Biochemist: How does a small protein cover a hydrophobic patch while also accommodating the arginines along its edge? That is the problem at this site on a PAS domain-containing protein from Parvibaculum sp.

The target sequence is: MSSFTSDIDGSPLDGSASIELLETPVHEDALFLLNYWNEKRRDRAMPDRSDISPTDFPRLLPNFGIAEVIAGGEDFRFRLYGSELTAMTGLDRTGELFSELKAAPKTLLSDEETRRRWFELARGILAFAQPIFPKAPLRDGRGPKRMMHGIILPLSAGEDGKIGQLVGAGFITRVS

The starting minibinder, 77 residues long, is: MIEAFIEYFGLEDFSKEELKEIRKYLEKYRDVIKEVNEEDDDNDTIFVALFLMYDLLKNGRIELMEKVYEKLEEALR

Here is the predicted structure of the unmutated complex.
């Protein structure tokens, strides 16, 4: 099985728009969520969905989202999509299937590239059962260049330890 | 399902206009709310409640957000 990281980093569309997968988060809020996830899983591969409480990180909820795994990864659906994620991208993706995603107004990606990237990220997590930390430029015209710092974390679905949901967050920094 | 959420958090005492607005925000969470009611799991319900507060804040509905927050605090005791 090919490495999840090399599949994303080796995209034939590489260049300044490529997604970089970090080995560990550099954004402080992404690091907080990783540490929180590790605390909740203890000695298991991942936490169960029921281990995650929104009252443990209420300040981060605008940047937070949840996706449901459908049919073992044949599709995914955003169940919750934070208001800051909507503001960053220009689209509220709550309730949307990954197979039906459209390009966000604040990216240069096509609809097909958007779907491909989301599927690659999500299926990679299903394959490796490990968090990922994507970092990618976010451009919205003539404003300051911005970098999206992401984190995506697997959660089990309360039975047999299978991954049932993916949770994550996105944070923006300015690029100097 | 949305009405069960309103009852769970004690929101039924809000005005007709306030409830119409709250139901509008909750519509996009309908599938999450429906699942929680069927499973009696309050974690997704709490997520939706807090997301509702941030939706209200984003749209400048500060007074309504504060009223909703008070109800959430009462329900979570």
């Amino acid at each position: 099985m090919s490495s999840f990281t090399s599949d994303i980093d080796g995209s034939p569309l590489d260049g300044s728009a490529s997604i970089e997968l970090l080995e560990t988060p550099v954004h402080e809020d992404a690091l907080f969520l990783l540490n929180y996830w590790n605390e909740k899983r203890r000695d298991r591969a991942m936490p169960d969905r029921s281990d995650i409480s929104p009252t443990d990180f209420p300040r981060l909820l605008p940047n937070f989202g949840i996706a449901e795994v459908i049919a073992g990864g044949e599709d995914f659906r955003f169940r919750l999509y934070g208001s800051e994620l909507t503001a960053m991208t220009g689209l509220d993706r709550t309730g949307e299937l990954f197979s039906e995603l459209k390009a966000a107004p604040k990216t240069l990606l096509s609809d097909e590239e958007t779907r491909r990237r989301w599927f690659e990220l999500a299926r990679g997590i299903l394959a490796f059962a490990q968090p990922i930390f994507p970092k990618a430029p976010l451009r919205d015209g003539r404003g300051p260049k911005r970098m999206m710092h992401g984190i995506i974390l697997p959660l089990s679905a309360g039975e047999d330890g299978k991954i049932g949901q993916l949770v994550g967050a996105g944070f923006i920094t300015r690029v100097s | 399902m949305i009405e069960a959420f309103i009852e769970y958090f004690g929101l039924e005492d809000f005005s007709k206009e306030e409830l119409k607005e709250i139901r509008k925000y909750l519509e996009k969470y309908r599938d999450v709310i429906k699942e929680v009611n069927e499973e009696d799991d309050d974690n997704d319900t709490i997520f939706v409640a807090l997301f509702l507060m941030y939706d209200l804040l984003k749209n400048g509905r500060i007074e309504l957000m504060e009223k909703v927050y008070e109800k959430l605090e009462e329900a979570l005791r």

Structural biologist: Every structure and outcome here comes from computational prediction, with nothing measured in a lab. Binder helix 4 lays F47, L50, F51 and Y54 across a patch that includes target P54, L61 and L80. Beside it, binder D44 pairs with target R49 and R79, and binder E35 also reaches R79.

Biochemist: What does F47->M + F51->L do to the binder?

Structural biologist: It ranks far worse than the start. Binder F47 originally lies against target R49, P54, L61, F64, I66 and L80, while F51 covers target L61, L80, Y81 and G82. The variant cannot be placed reliably. Aliphatic side chains may fill this space less well than rings, though the two effects cannot be separated.

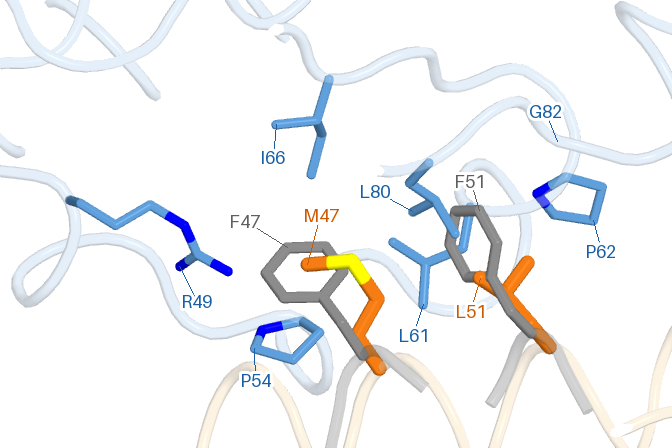
Binder F47->M + F51->L near target P54, L61, I66 and L80, with old side chains gray, new ones orange and target residues blue. Only one of the repeated predictions is pictured each time, with dashes for its possible hydrogen bonds; a bond that most other predictions lack is treated as absent in the text.

Biochemist: And V32->P + E35->Q + N43->L?

Structural biologist: Predicted affinity falls sharply, and the binding geometry becomes uncertain. In the start, binder V32 touches target R79, E35 forms its salt bridge, and N43 hydrogen-bonds to the backbone of target I52. Proline could distort helix 3, glutamine lacks the charge, and leucine's side chain cannot hydrogen-bond. Any of these could contribute.

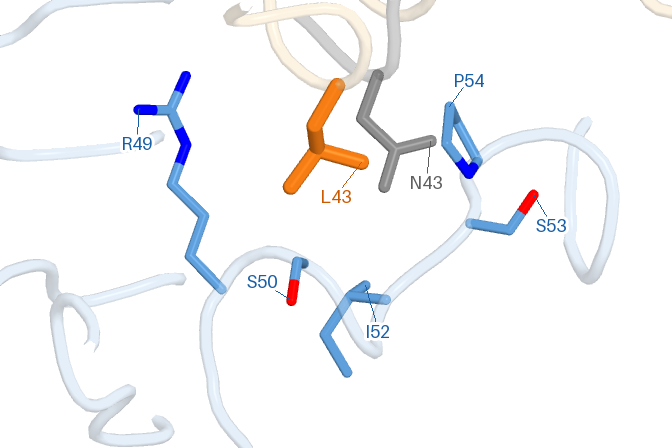
Binder N43->L beside target R49, I52 and P54.

Biochemist: How about K28->M + Y29->F + F47->M?

Structural biologist: That is a large predicted loss, with no dependable placement. In a binder loop, K28 normally pairs with target D92, and Y29 rests on target L80 and T94. The variant gives up a charge, a hydroxyl and the central F47 ring together, so no single replacement takes the blame.

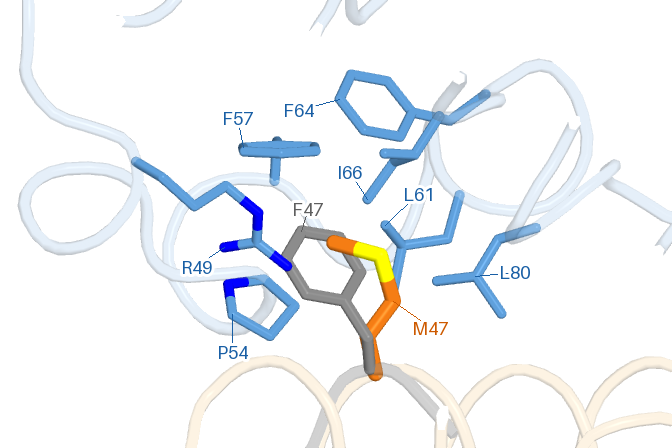
Binder F47->M, overlaid on the earlier design's pose, among target P54, L61, F64, I66 and L80.

Biochemist: What happens with L50->A + F51->Y?

Structural biologist: It ranks much worse. Binder L50 covers target P54 and L61 in the start, and F51 shares L61. Alanine may leave a gap, while tyrosine brings a hydroxyl that could be costly to bury. The variant's position is too uncertain to read new contacts.

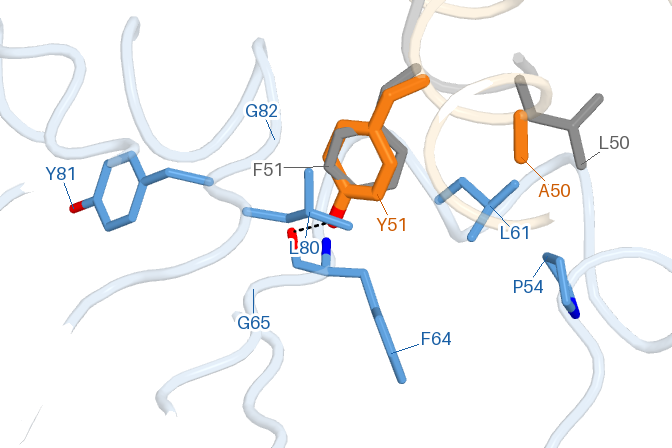
Binder L50->A + F51->Y with target P54, L61, L80 and Y81.

Biochemist: And V32->L alone?

Structural biologist: Predicted affinity decreases. This helix 3 residue switches from target R79 to L80, and binder F51 loses its contact with target Y81. The larger side chain may nudge the neighbouring packing out of place. The start remains the current lead.

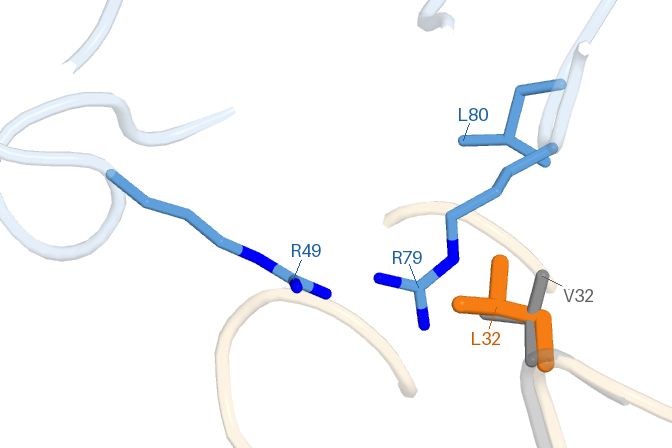
Binder V32->L near target R49, R79 and L80.

Biochemist: What about L50->Y?

Structural biologist: It ranks better and becomes the current lead. Tyrosine keeps leucine's contacts with target P54 and L61 and extends to P58, while binder L76 now meets target T55. Aromatic faces often sit well against proline rings, which plausibly suits this target helix.

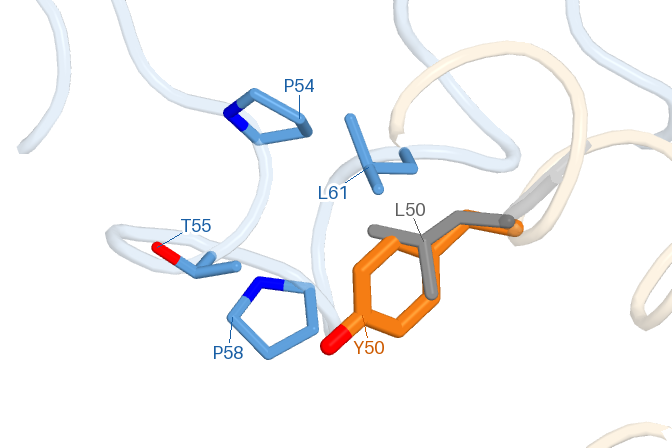
Binder L50->Y with target P54, T55, P58 and L61.

Biochemist: On that background, how does E35->L + D44->T fare?

Structural biologist: Predicted affinity falls steeply. Binder L35 only grazes target E68 and R79, and T44 has no lasting contact, so the salt bridges these positions make to target R49 and R79 disappear. Binder F47 also loses target R49. Binder N43 gains a backbone hydrogen bond to target S50 and contact with P54, apparently too little to replace the charge pairing.

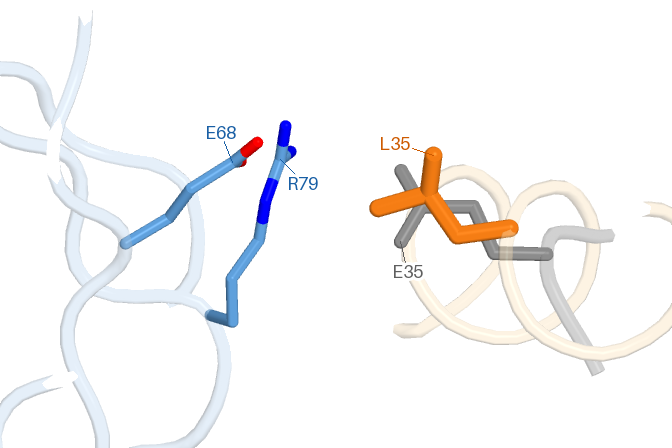
Binder E35->L beside target E68 and R79.

Biochemist: And Y54->N?

Structural biologist: It ranks worse than the current lead. Binder Y54 hydrogen-bonds to the backbone of target P58 and lies against L61 and P62. Asparagine retains only P62, probably because it is too short and polar to cover the same surface. Binder L76 also loses target T55, and new contacts from binder N43 and F47 do not compensate.

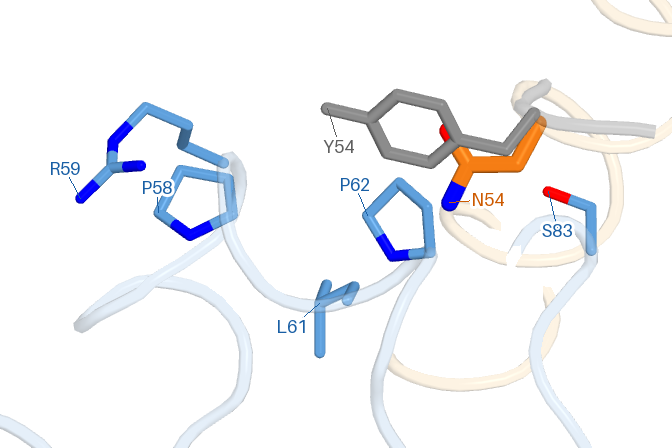
Binder Y54->N near target P58, L61 and P62.

Biochemist: What comes of A4->R + T45->L + K58->A?

Structural biologist: A predicted gain, and all three join L50->Y in the current lead. Binder positions 4 and 45, in helices 1 and 4, have no persistent target contact before or after. Binder K58, which pairs with target E84 in the previous lead, becomes an alanine that just brushes target S83. The contacts do not explain the improvement.

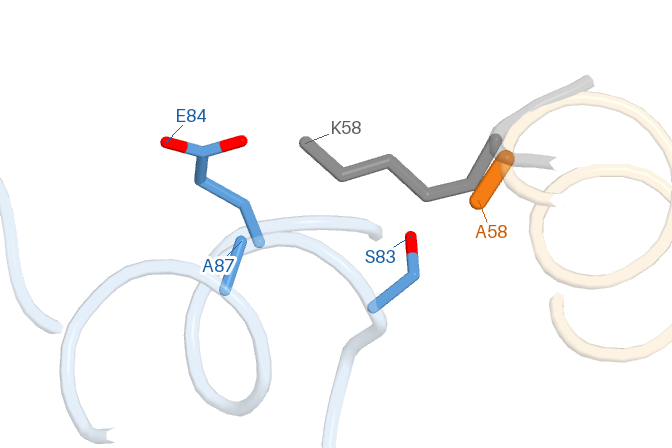
Binder K58->A with target S83, E84 and A87.

Biochemist: How about V36->A + M65->A?

Structural biologist: Predicted affinity rises, so both are carried into the current lead. These positions in binder helices 3 and 5 do not steadily engage the target in either form. A change in the binder's own packing is possible, but that is conjecture.

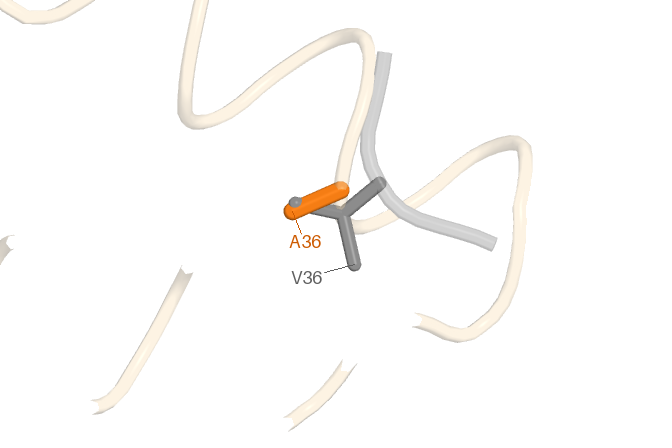
Binder V36->A, with no target residue close enough to draw.

Biochemist: What does F47->Y do?

Structural biologist: The ranking is essentially unchanged, and the current lead keeps phenylalanine. Either ring contacts target P54, L61, F64, I66 and L80, though binder Y50 loses a contact it has by now with target T55. The added hydroxyl seems tolerated without offering anything.

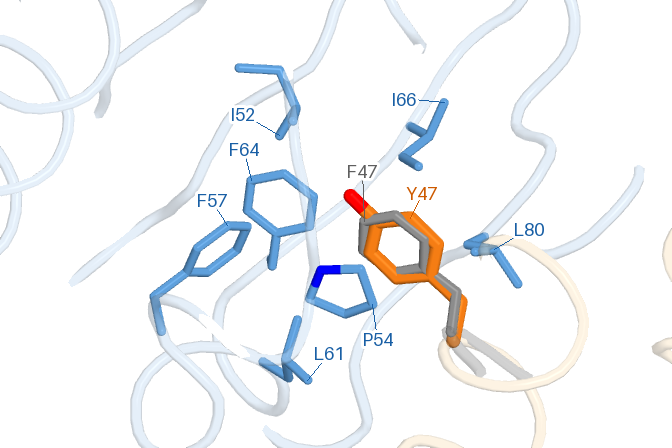
Binder F47->Y among target P54, L61, F64, I66 and L80.

Biochemist: And F47->M by itself?

Structural biologist: Predicted affinity decreases. Methionine holds target P54, I66 and L80 but gives up L61 and F64. Binder Y54 also loses target L61, and binder Y50 loses target T55. Since tyrosine is tolerated here, the hollow appears to prefer a broad, rigid ring to a slender, flexible chain.

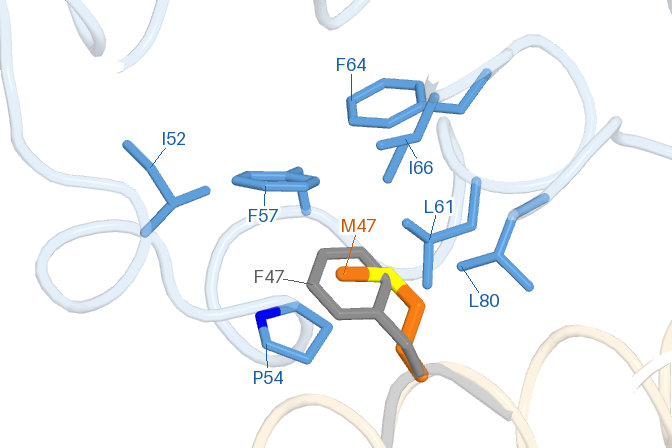
Binder F47->M among target P54, L61, F64, I66 and L80.

Biochemist: What about E39->K?

Structural biologist: It ranks about level with the current lead and is not kept. Binder E39, in helix 3, forms a salt bridge with target R49, whereas lysine finds no stable partner. That bridge may be dispensable because other binder acids, such as D44, can serve the same arginine.

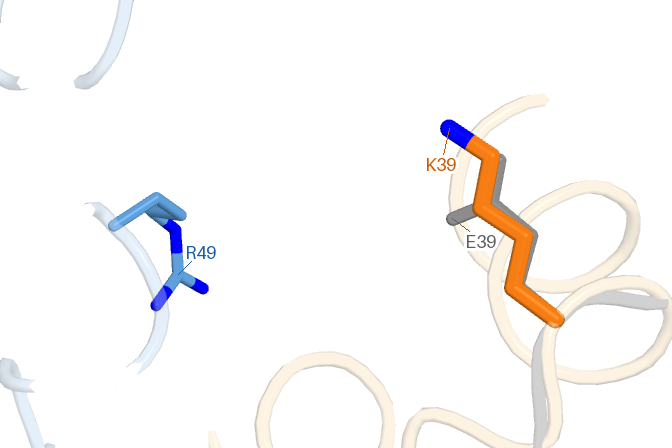
Binder E39->K beside target R49.

Biochemist: And E18->D + Y25->A + R77->S?

Structural biologist: Predicted affinity holds roughly steady, and the current lead stands. Binder positions 18 and 25 lie in helix 2 and position 77 ends the chain, all without sustained target contact in either version. Binder Y50 slips off target T55, at no evident cost.

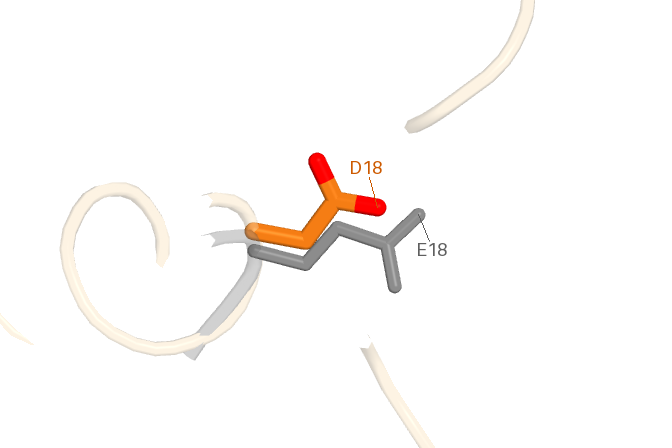
Binder E18->D, with no target residue near enough to show.

Biochemist: How does Y54->F compare?

Structural biologist: It ranks about the same, so tyrosine stays. Phenylalanine loses the hydrogen bond to the backbone of target P58 but still covers L61 and P62. Set beside the asparagine result, this suggests that the ring matters more than the hydroxyl.

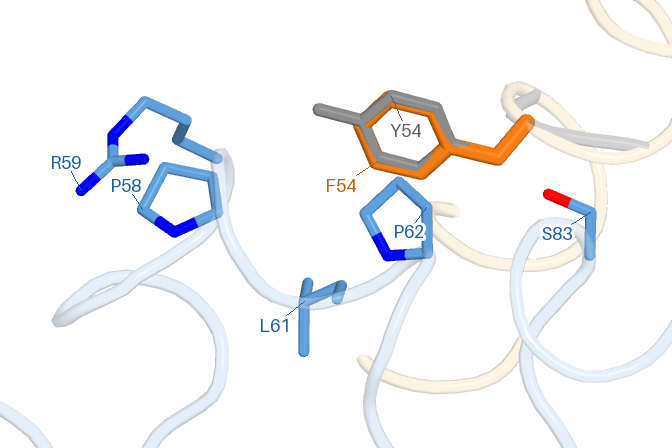
Binder Y54->F near target P58, L61 and P62.

Biochemist: What happens with E35->P + Y50->S + F51->Y?

Structural biologist: There is a large predicted loss. Binder P35 abandons the salt bridge to target R79 and may bend helix 3, while binder S50 scarcely reaches target P54 and L61. Binder Y51 keeps its packing and adds hydrogen bonds to the backbone of target L61 and F64, and binder N43 bonds to that of target S50. The new bonds do not rescue the combination, and tyrosine's own effect at 51 remains unresolved.

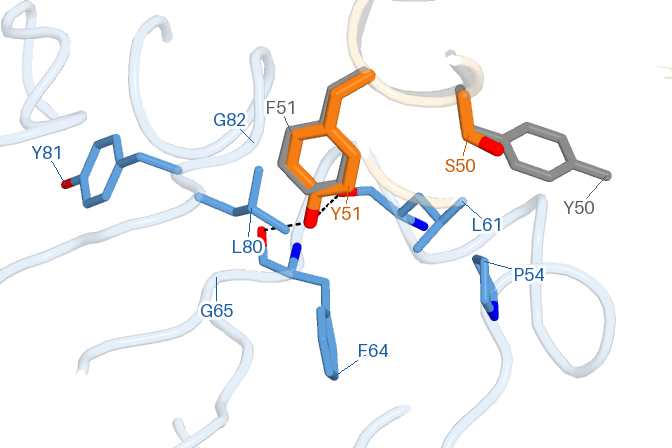
Binder Y50->S + F51->Y with target P54, L61, F64 and L80.

Biochemist: Which design ranks best overall?

Structural biologist: The one carrying A4->R + V36->A + T45->L + L50->Y + K58->A + M65->A, which ranks far better than the start and has a confidently predicted interface.

Its sequence is: MIERFIEYFGLEDFSKEELKEIRKYLEKYRDVIKEANEEDDDNDLIFVAYFLMYDLLANGRIELAEKVYEKLEEALR

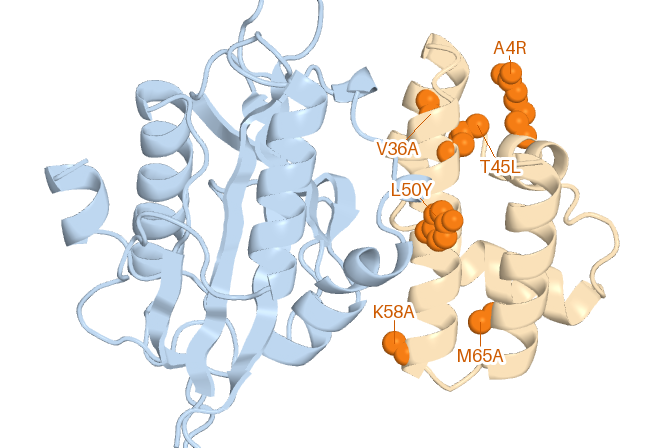
The final complex, with the target pale blue, the binder pale orange and side chains that differ from the start as orange spheres.

Biochemist: So what does this target want from a binder?

Structural biologist: The predictions favor an aromatic helix face with acids alongside. Binder position 47 suits phenylalanine or tyrosine against target L61, F64 and I66. Position 50 prefers tyrosine to leucine beside target P54 and P58, and position 54 takes either ring over target L61 and P62. Binder F51 and the acids E35 and D44, which meet the target arginines, look worth keeping, though that evidence comes from combined replacements. The same caution applies to binder K28, Y29 and N43.

The predictions disfavor methionine at binder position 47, asparagine at 54 and leucine in place of valine at 32. They also disfavor combinations that shrink position 50, remove the E35 and D44 charges or put proline in helix 3.